# Antibody Fv variants against a bacterial thiamine-binding protein domain-containing protein

Target, a bacterial thiamine-binding protein domain-containing protein: MKTIAQLTYIPLETHNPREKVQDLLEHLAQFDVQIEVGYLATTIIGHPDVVFEAIQELYKIMAVESSKFRFHVELLSPEAG

Starting Fv, numbered sequentially along each chain (H: heavy, L: light; target residues unprefixed): VH: QVQLQESGPGLVKPSETLSLTCTVSGFPVAEQFWHWVRQAPGKGLEWLGVILLGSPAKYNTPFTSRLTISVDTSKNQFSLKLSSVTAADTAVYYCARLAVSNGPHWGQGTLVTVSS VL: EIVLTQSPDFQSVTPKEKVTITCRASQSVGYYLHWYQQKPDQSPKLLIKHASTLLSGIPSRFSGSGSGTDFTLTINSLEAEDAATYYCQQTWRLPITFGQGTKLEIK

Computed backbone of the complex, before any changes:
């Protein structure tokens, strides 16, 4: 069973938004997920427990490093097998 | 059932290019972060760099001018090239997936000796 | 670059004793600090992730603690099979860095 999540991180108070996004993307390497980087968003695919862990950890990192941001998460219902 | 296996020459002459390939099985090489780590004999672990297909590779600072990491999706492999090697580059080289959430995957390592 | 400094570099220990290994980071890594065990001629093996979470299959005599800059790996009641080199690793920022290692031997 795999969960698909599309993630968009928008830091709001930085002159280097691309660098901030890239730094955050690098944290995804810690999680057992497949990662597809798109032009508009990054998609992660994996076991629901790992996907939700990744989402939670990314939010915590954003909250420590940024005063203002938007974090968009779109989930697709799980696929069998 | 992700498995990683390093391959390449075990002996490289000084000033030449060290070239290694990691063959990935059980998982597509695309859509993952892949790492190279090395360990000189009797020394500690040294992270070399990482690649995610579709994003620029990132390299440890001492290697930015000499190191290239690349992905070959047709062979399900990723590779390391380290130019202008010296004896200091003699090490066991590991390819790895360093996802800690369910435990990382390391290759078995391959010794590369830089010698005339 | 975040430098990780382990202490001690080497320790010879009597079986059944408690062993403590420390790792100090040059700047905060939150809890993105992990502990590896490496035996001769083997790839590193992850023992503890995120400072304190024991991986499945690792004996409960291993534990980890700390956050920020100061971290500790503890082995309660050392066993002969625990003779190995131990490394801390941070994944808070690239470049990923490891401590210099702590070699444990059995007396």
């Amino acid at each position: 069973m795999k969960t698909i999540a599309q993630l968009t991180y928008i830091p709001l108070e930085t002159h280097n938004p691309r660098e901030k996004v890239q730094d955050l993307l690098e944290h995804l390497a810690q999680f057992d997920v497949q990662i597809e980087v798109g032009y508009l968003a990054t998609t992660i695919i994996g076991h629901p427990d790992v996907v939700f862990e990744a989402i939670q950890e990314l939010y915590k990192i954003m909250a420590v490093e940024s005063s203002k941001f938007r974090f968009h998460v779109e989930l697709l219902s799980p696929e069998a097998g | 059932q992700v498995q990683l296996q390093e391959s390449g020459p075990g002996l490289v002459k000084p000033s030449e290019t060290l070239s290694l390939t990691c063959t990935v099985s059980g998982f597509p090489v695309a859509e993952q972060f892949w790492h190279w780590v090395r360990q000189a004999p009797g020394k500690g672990l040294e992270w070399l760099g990482v690649i995610l297909l579709g994003s620029p590779a990132k390299y440890n600072t001492p290697f930015t001018s000499r190191l290239t990491i690349s992905v070959d999706t047709s062979k399900n492999q990723f590779s390391l090239k380290l130019s202008s090697v010296t004896a200091a580059d003699t090490a066991v080289y590991y390819c790895a997936r360093l996802a800690v959430s369910n435990g990382p995957h390391w290759g078995q390592g391959t010794l590369v000796t830089v010698s005339s | 670059e975040i430098v990780l400094t382990q202490s001690p570099d080497f320790q010879s220990v009597t079986p059944k004793e408690k062993v403590t290994i420390t790792c100090r980071a040059s700047q905060s890594v939150g809890y993105y600090l992990h502990w590896y065990q490496q035996k001769p001629d083997q790839s590193p093996k992850l023992l503890i992730k995120h400072a304190s979470t024991l991986l499945s299959g690792i004996p409960s005599r291993f534990s980890g603690s700390g956050s920020g800059t100061d971290f500790t790996l503890t082995i309660n009641s050392l066993e002969a099979e625990d003779a190995a080199t131990y490394y801390c690793q941070q994944t808070w920022r690239l470049p990923i860095t490891f401590g210099q290692g702590t070699k444990l031997e059995i007396k």

Every structure and every effect on binding was a computational prediction, not a measurement.

1. Introduced into the starting design, tyrosine in place of H:Glu31 and methionine in place of L:Leu55 produced a predicted gain in binding. The CDR-H1 glutamate had hydrogen-bonded to Gln34 but sat close to the like charge of Glu36. Tyrosine packed on both and kept the backbone pairing with Ile35. Position L:55 made no steady contact either way, so relief of repulsion seemed the likelier cause, though neither swap was isolated. Both were carried forward as the parent.

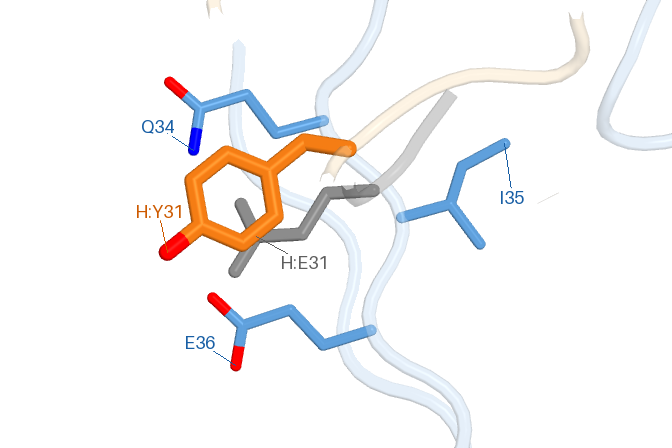
Tyrosine (orange) in place of H:Glu31 (gray), with target residues Gln34, Ile35 and Glu36 in blue. These views use one predicted model apiece and draw its polar contacts as dashes; the description keeps to bonds found in a majority of the models.

2. With isoleucine in place of H:Ala99, the computed verdict for binding was improvement. This CDR-H3 alanine had rested against Gln30 and Phe31, where a target helix runs into a loop. Isoleucine also reached Asp32, and that wider coverage probably helped. The swap was kept.

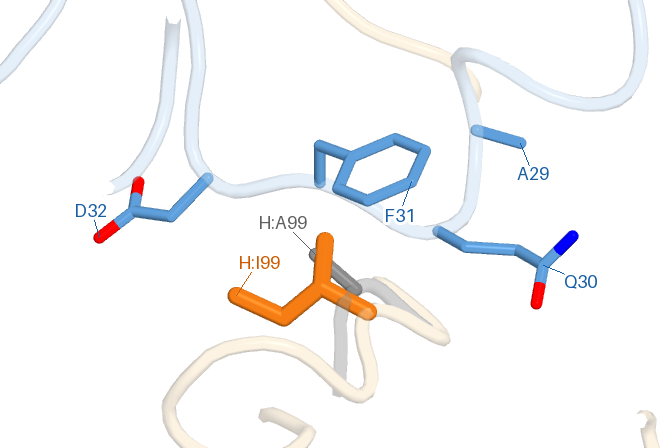
Isoleucine in place of H:Ala99, beside target Gln30, Phe31 and Asp32.

3. Our calculations indicated that valine in place of H:Leu98 strongly disfavored complex formation. Both side chains only grazed Ala29 and Gln30, but further along CDR-H3, H:Ser101 and H:Asn102 lost hydrogen bonds to Asp32. The beta-branched valine may have altered the loop's shape. The parent stood.

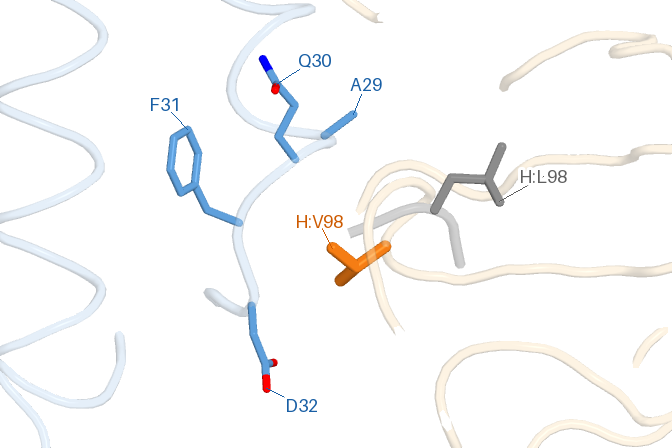
Valine in place of H:Leu98, with target residues Ala29 to Asp32.

4. Placed in the parent, tyrosine in place of H:Gln32 produced a predicted loss in binding. The CDR-H1 glutamine had hydrogen-bonded to the backbone of Phe31 and Val33. Tyrosine instead lay against Val33 and Gln34, while H:Phe27 and H:Leu52 lost their hold on the target strand. A ring apparently substituted poorly for the amide, and glutamine stayed.

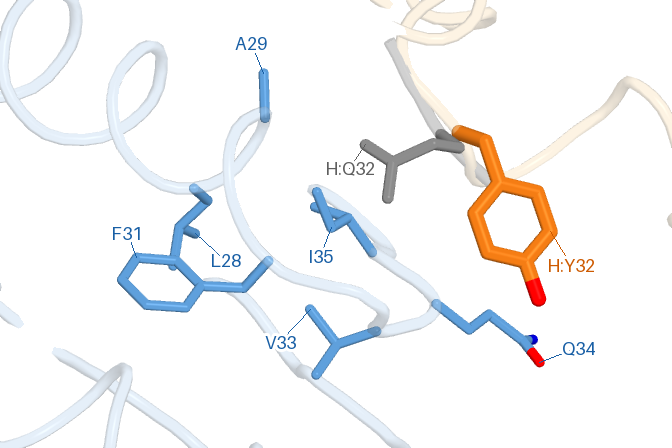
Tyrosine in place of H:Gln32, near target Phe31, Val33 and Gln34.

5. With leucine in place of H:Phe33, the computed verdict for binding was severe impairment. The CDR-H1 ring had spanned Leu25, Glu26, Leu28 and Ala29 on the helix and Ile35 on the strand. The variant could not be placed reliably on the target, perhaps because leucine was too small for this largely hydrophobic patch. It was dropped.

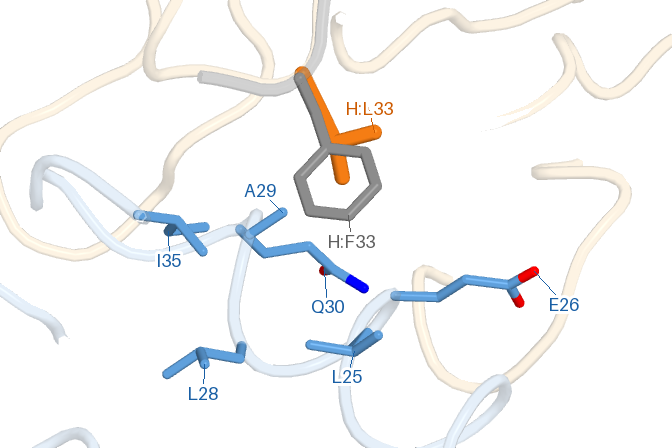
Leucine in place of H:Phe33, with target Leu25, Leu28, Ala29 and Ile35.

6. Our calculations indicated that serine in place of both H:Ile99 and H:Asn102, with tyrosine in place of L:Ile96, favored complex formation. H:Ser99 traded packing on Asp32 for a hydrogen bond. H:Ser102 bonded to that aspartate as asparagine had, and now through its backbone too. Small hydroxyl donors suit a carboxylate, but the CDR-L3 tyrosine also brushed the helix, and nearby L:Thr91 and L:Arg93 gained hydrogen bonds to Gln30 and His27. The credit could not be divided, and all three swaps entered the parent.

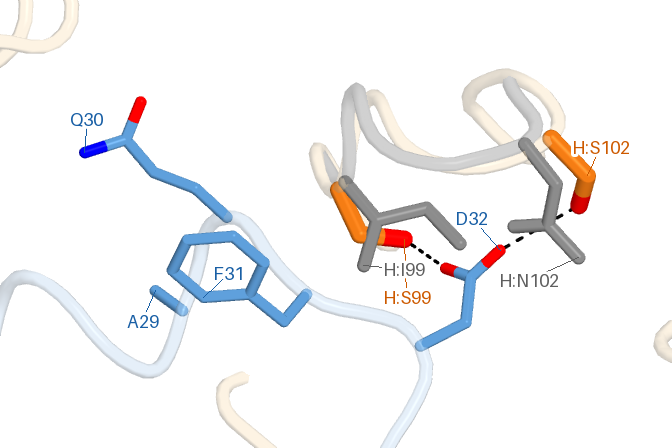
Serines in place of H:Ile99 and H:Asn102, beside target Gln30, Phe31 and Asp32.

7. Introduced together, glutamate in place of H:Tyr31, alanine in place of H:Ser99 and leucine in place of H:Val100 produced a large predicted loss in binding. Glutamate returned a negative charge beside Glu36, alanine gave up the hydrogen bond to Asp32, and H:Gln32 lost its bond to Phe31. Leucine preserved valine's backbone bond to Gln30. Repulsion plausibly contributed, but no single swap could be blamed, and none was kept.

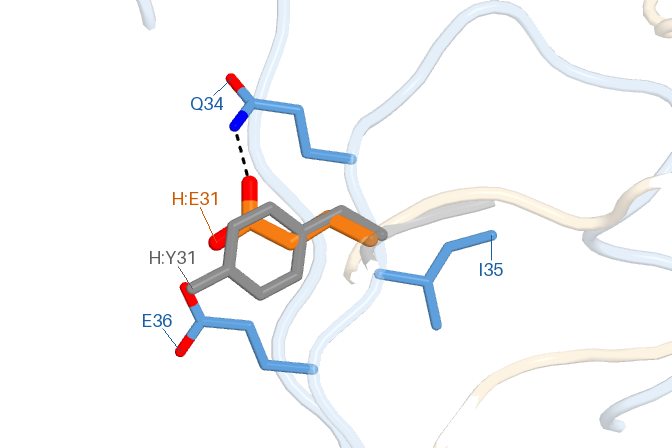
Glutamate in place of H:Tyr31, with target Gln34, Ile35 and Glu36.

8. With asparagine in place of H:Tyr31, lysine in place of H:Ser99 and histidine in place of L:Leu94, the computed verdict for binding was severe impairment. The old residues had touched the strand, the Asp32 loop and helical Glu26, respectively. No trustworthy model of the complex emerged, so there were no new contacts to explain the result. The parent was retained.

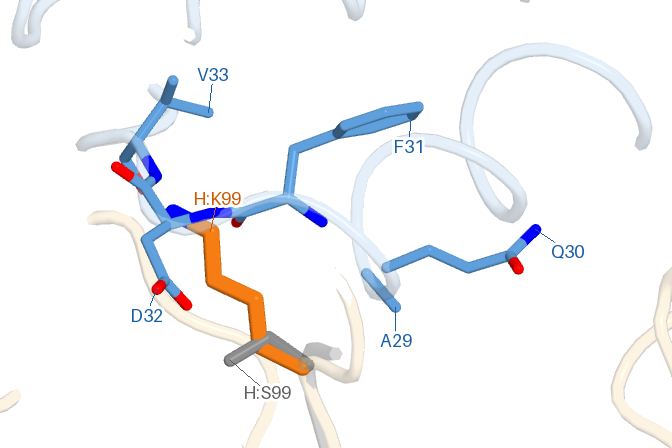
Lysine in place of H:Ser99, laid onto the parent's pose near target Gln30, Phe31 and Asp32.

9. Our calculations indicated that glutamine in place of H:Phe27, valine in place of H:Tyr31 and glutamate in place of H:Gln32 strongly disfavored complex formation. Position H:27 let go of Gln34, and valine no longer reached Glu36. Glutamate, lacking glutamine's amide donor, lost the bonds to the target backbone and only skimmed Val33. The damage may have been spread across CDR-H1, and the set was discarded.

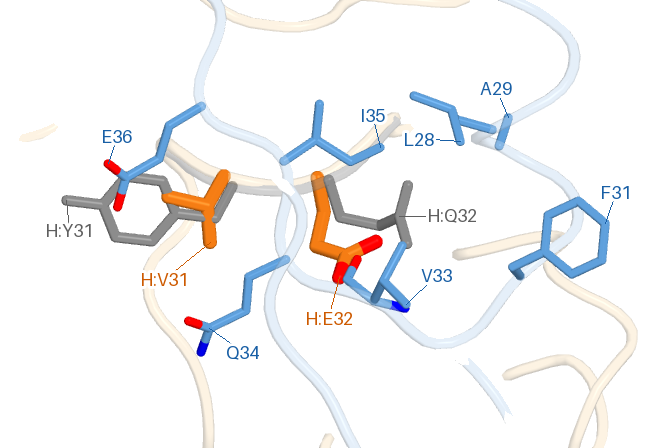
Valine in place of H:Tyr31 and glutamate in place of H:Gln32, with target Phe31 and Val33 to Glu36.

10. Added to the parent, glutamine in place of H:Leu52 and arginine in place of H:Ser101 produced a predicted loss in binding. Arginine formed salt bridges with Glu53 and Glu57, but serine's contacts with Asp32 vanished, as did the bond from H:Ser99. In CDR-H2, glutamine merely grazed Ile35, where leucine had packed. The new ion pairs apparently did not repay these losses, and neither swap was kept.

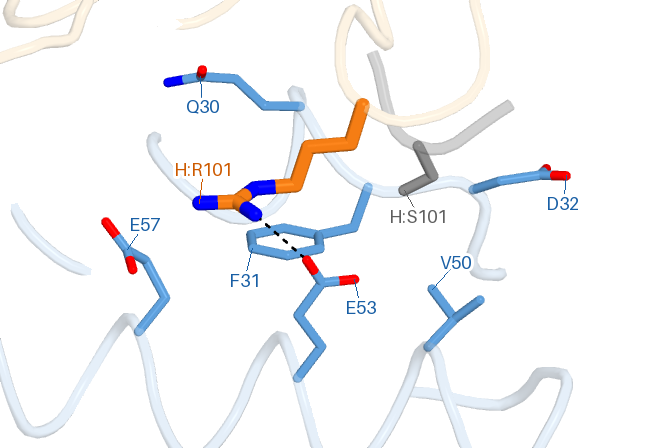
Arginine in place of H:Ser101, with target Asp32, Glu53 and Glu57.

11. With arginine in place of H:Ser55, the computed verdict for binding was improvement. This CDR-H2 residue kept its hydrogen bond to Gln22 and now also lay against Leu25. Packing by the long side chain probably supplied the gain, even though H:Leu52 came away from Ile35. Arginine joined the parent.

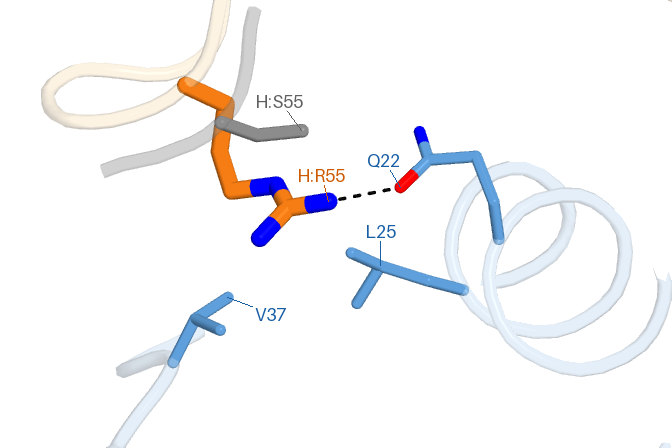
Arginine in place of H:Ser55, near target Gln22, Leu25 and Val37.

12. Our calculations indicated that glutamate in place of H:Phe27 disfavored complex formation. The ring had packed against Gln34, whereas glutamate found no steady partner, and H:Gln32 lost its bond to Phe31. This suggested that phenylalanine also braced CDR-H1. The parent stood.

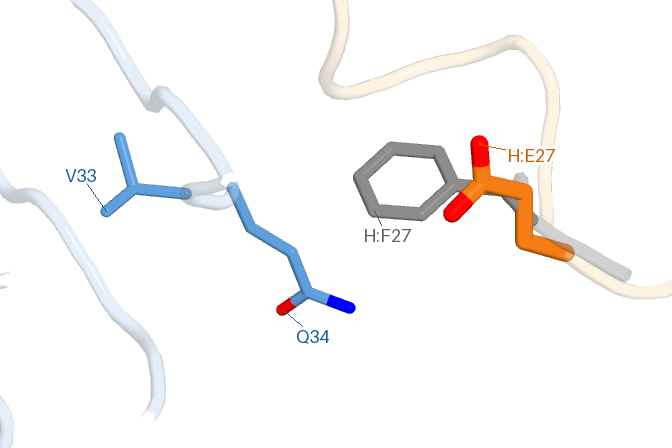
Glutamate in place of H:Phe27, with target Val33 and Gln34.

13. Introduced into the parent, serine in place of H:Arg55 and asparagine in place of H:Ser99 produced a predicted loss in binding. Serine scarcely reached Leu25 and here made no bond to Gln22. Asparagine packed against Asp32 without hydrogen-bonding to it. Undoing trial 11 could have sufficed, so asparagine's own effect remained uncertain. Neither swap was kept.

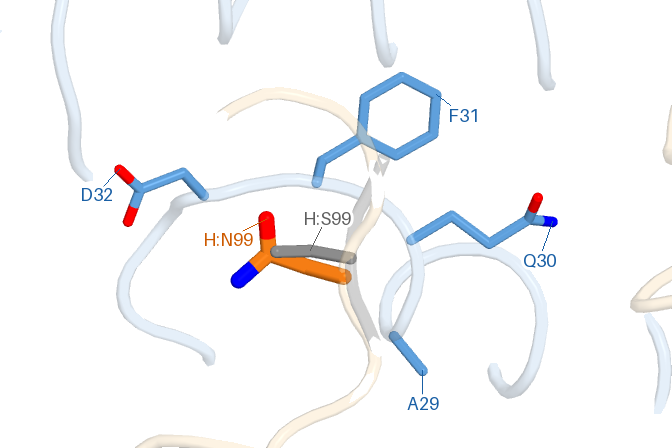
Asparagine in place of H:Ser99, beside target Gln30, Phe31 and Asp32.

14. With tyrosine in place of H:Gln32, now in the current parent, the computed verdict for binding was severe impairment. The swap again removed the amide that held the backbone of Phe31 and Val33, and this time no dependable pose resulted. The contacts did not explain why the cost exceeded that in trial 4. Glutamine stayed.

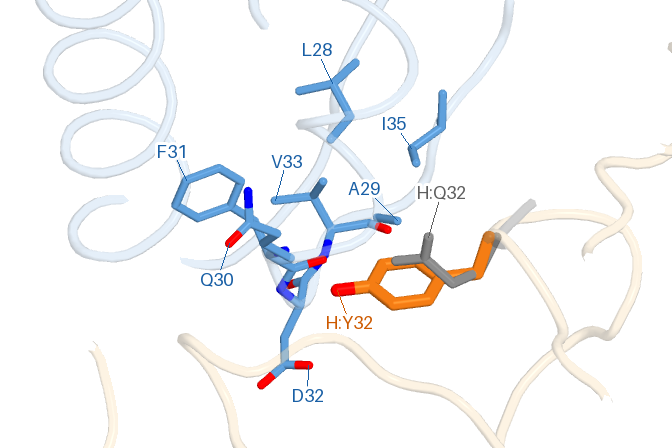
Tyrosine in place of H:Gln32, laid onto the parent's pose near target Phe31, Asp32 and Val33.

15. Our calculations indicated that threonine in place of H:Phe27 strongly disfavored complex formation. Packing on Gln34 disappeared, and H:Gln32 released both Phe31 and Val33. Since a neutral residue fared badly too, loss of the ring explained the results at H:27 better than charge did. The swap was dropped.

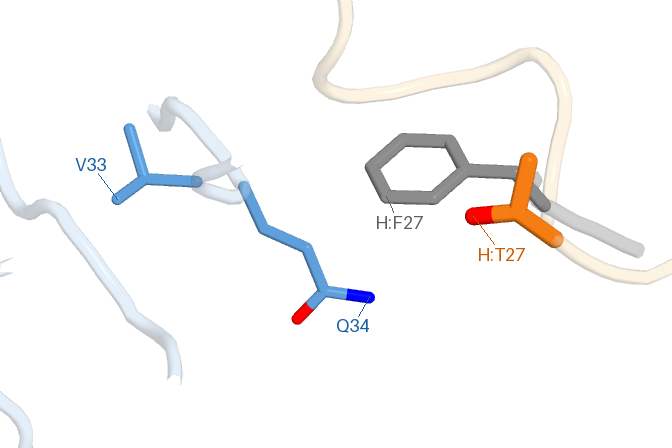
Threonine in place of H:Phe27, with target Val33 and Gln34.

16. Introduced into the parent, aspartate in place of H:Ser99 produced essentially no net change in predicted binding. It kept the packing on Gln30 and Phe31 but exchanged the hydrogen bond to Asp32 for contact between like charges. Added packing by H:Ser101 and H:Ser102 may have compensated, though the contacts did not fully explain this tolerance. The parent was retained.

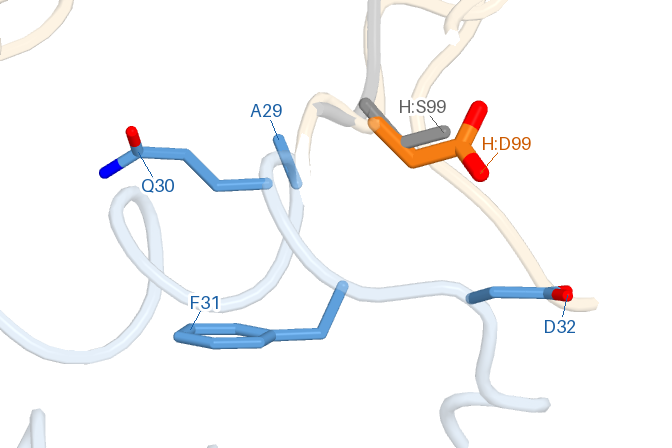
Aspartate in place of H:Ser99, beside target Gln30, Phe31 and Asp32.

The best design overall was the variant from trial 11, predicted to bind far better than the start, with a confidently modelled interface. It carried H:Tyr31, H:Arg55, H:Ser99, H:Ser102, L:Met55 and L:Tyr96.

Final sequence: VH: QVQLQESGPGLVKPSETLSLTCTVSGFPVAYQFWHWVRQAPGKGLEWLGVILLGRPAKYNTPFTSRLTISVDTSKNQFSLKLSSVTAADTAVYYCARLSVSSGPHWGQGTLVTVSS VL: EIVLTQSPDFQSVTPKEKVTITCRASQSVGYYLHWYQQKPDQSPKLLIKHASTLMSGIPSRFSGSGSGTDFTLTINSLEAEDAATYYCQQTWRLPYTFGQGTKLEIK

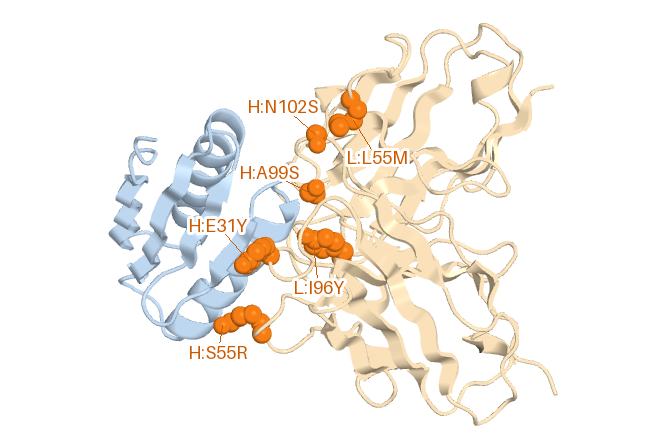
The whole final complex, with the target pale blue, the binder pale orange and side chains that differ from the start as orange spheres.

The predictions favored a binder that followed the target's helix, loop and strand from Gln22 to Glu36. Single swaps gave the firmest guidance: phenylalanine at H:33 for the hydrophobic patch, phenylalanine at H:27 against Gln34, glutamine at H:32 for the loop backbone, leucine at H:98 despite its scant contact, and arginine at H:55 to reach Leu25.

Combined swaps favored tyrosine over glutamate at H:31, beside Glu36, and small hydrogen-bonding residues around Asp32, although H:99 tolerated even aspartate. Other modelled contacts were never varied, including the salt bridges from H:Lys58 to Glu26, H:Arg97 to Asp32 and L:Arg93 to Asp23 and Glu65, and the packing of L:Tyr31, L:Tyr32 and L:Trp92 on the helices.

The predictions argued against shrinking the CDR-H1 phenylalanines, putting tyrosine at H:32 or valine at H:98 and, less certainly, trading the contacts at Asp32 for salt bridges elsewhere.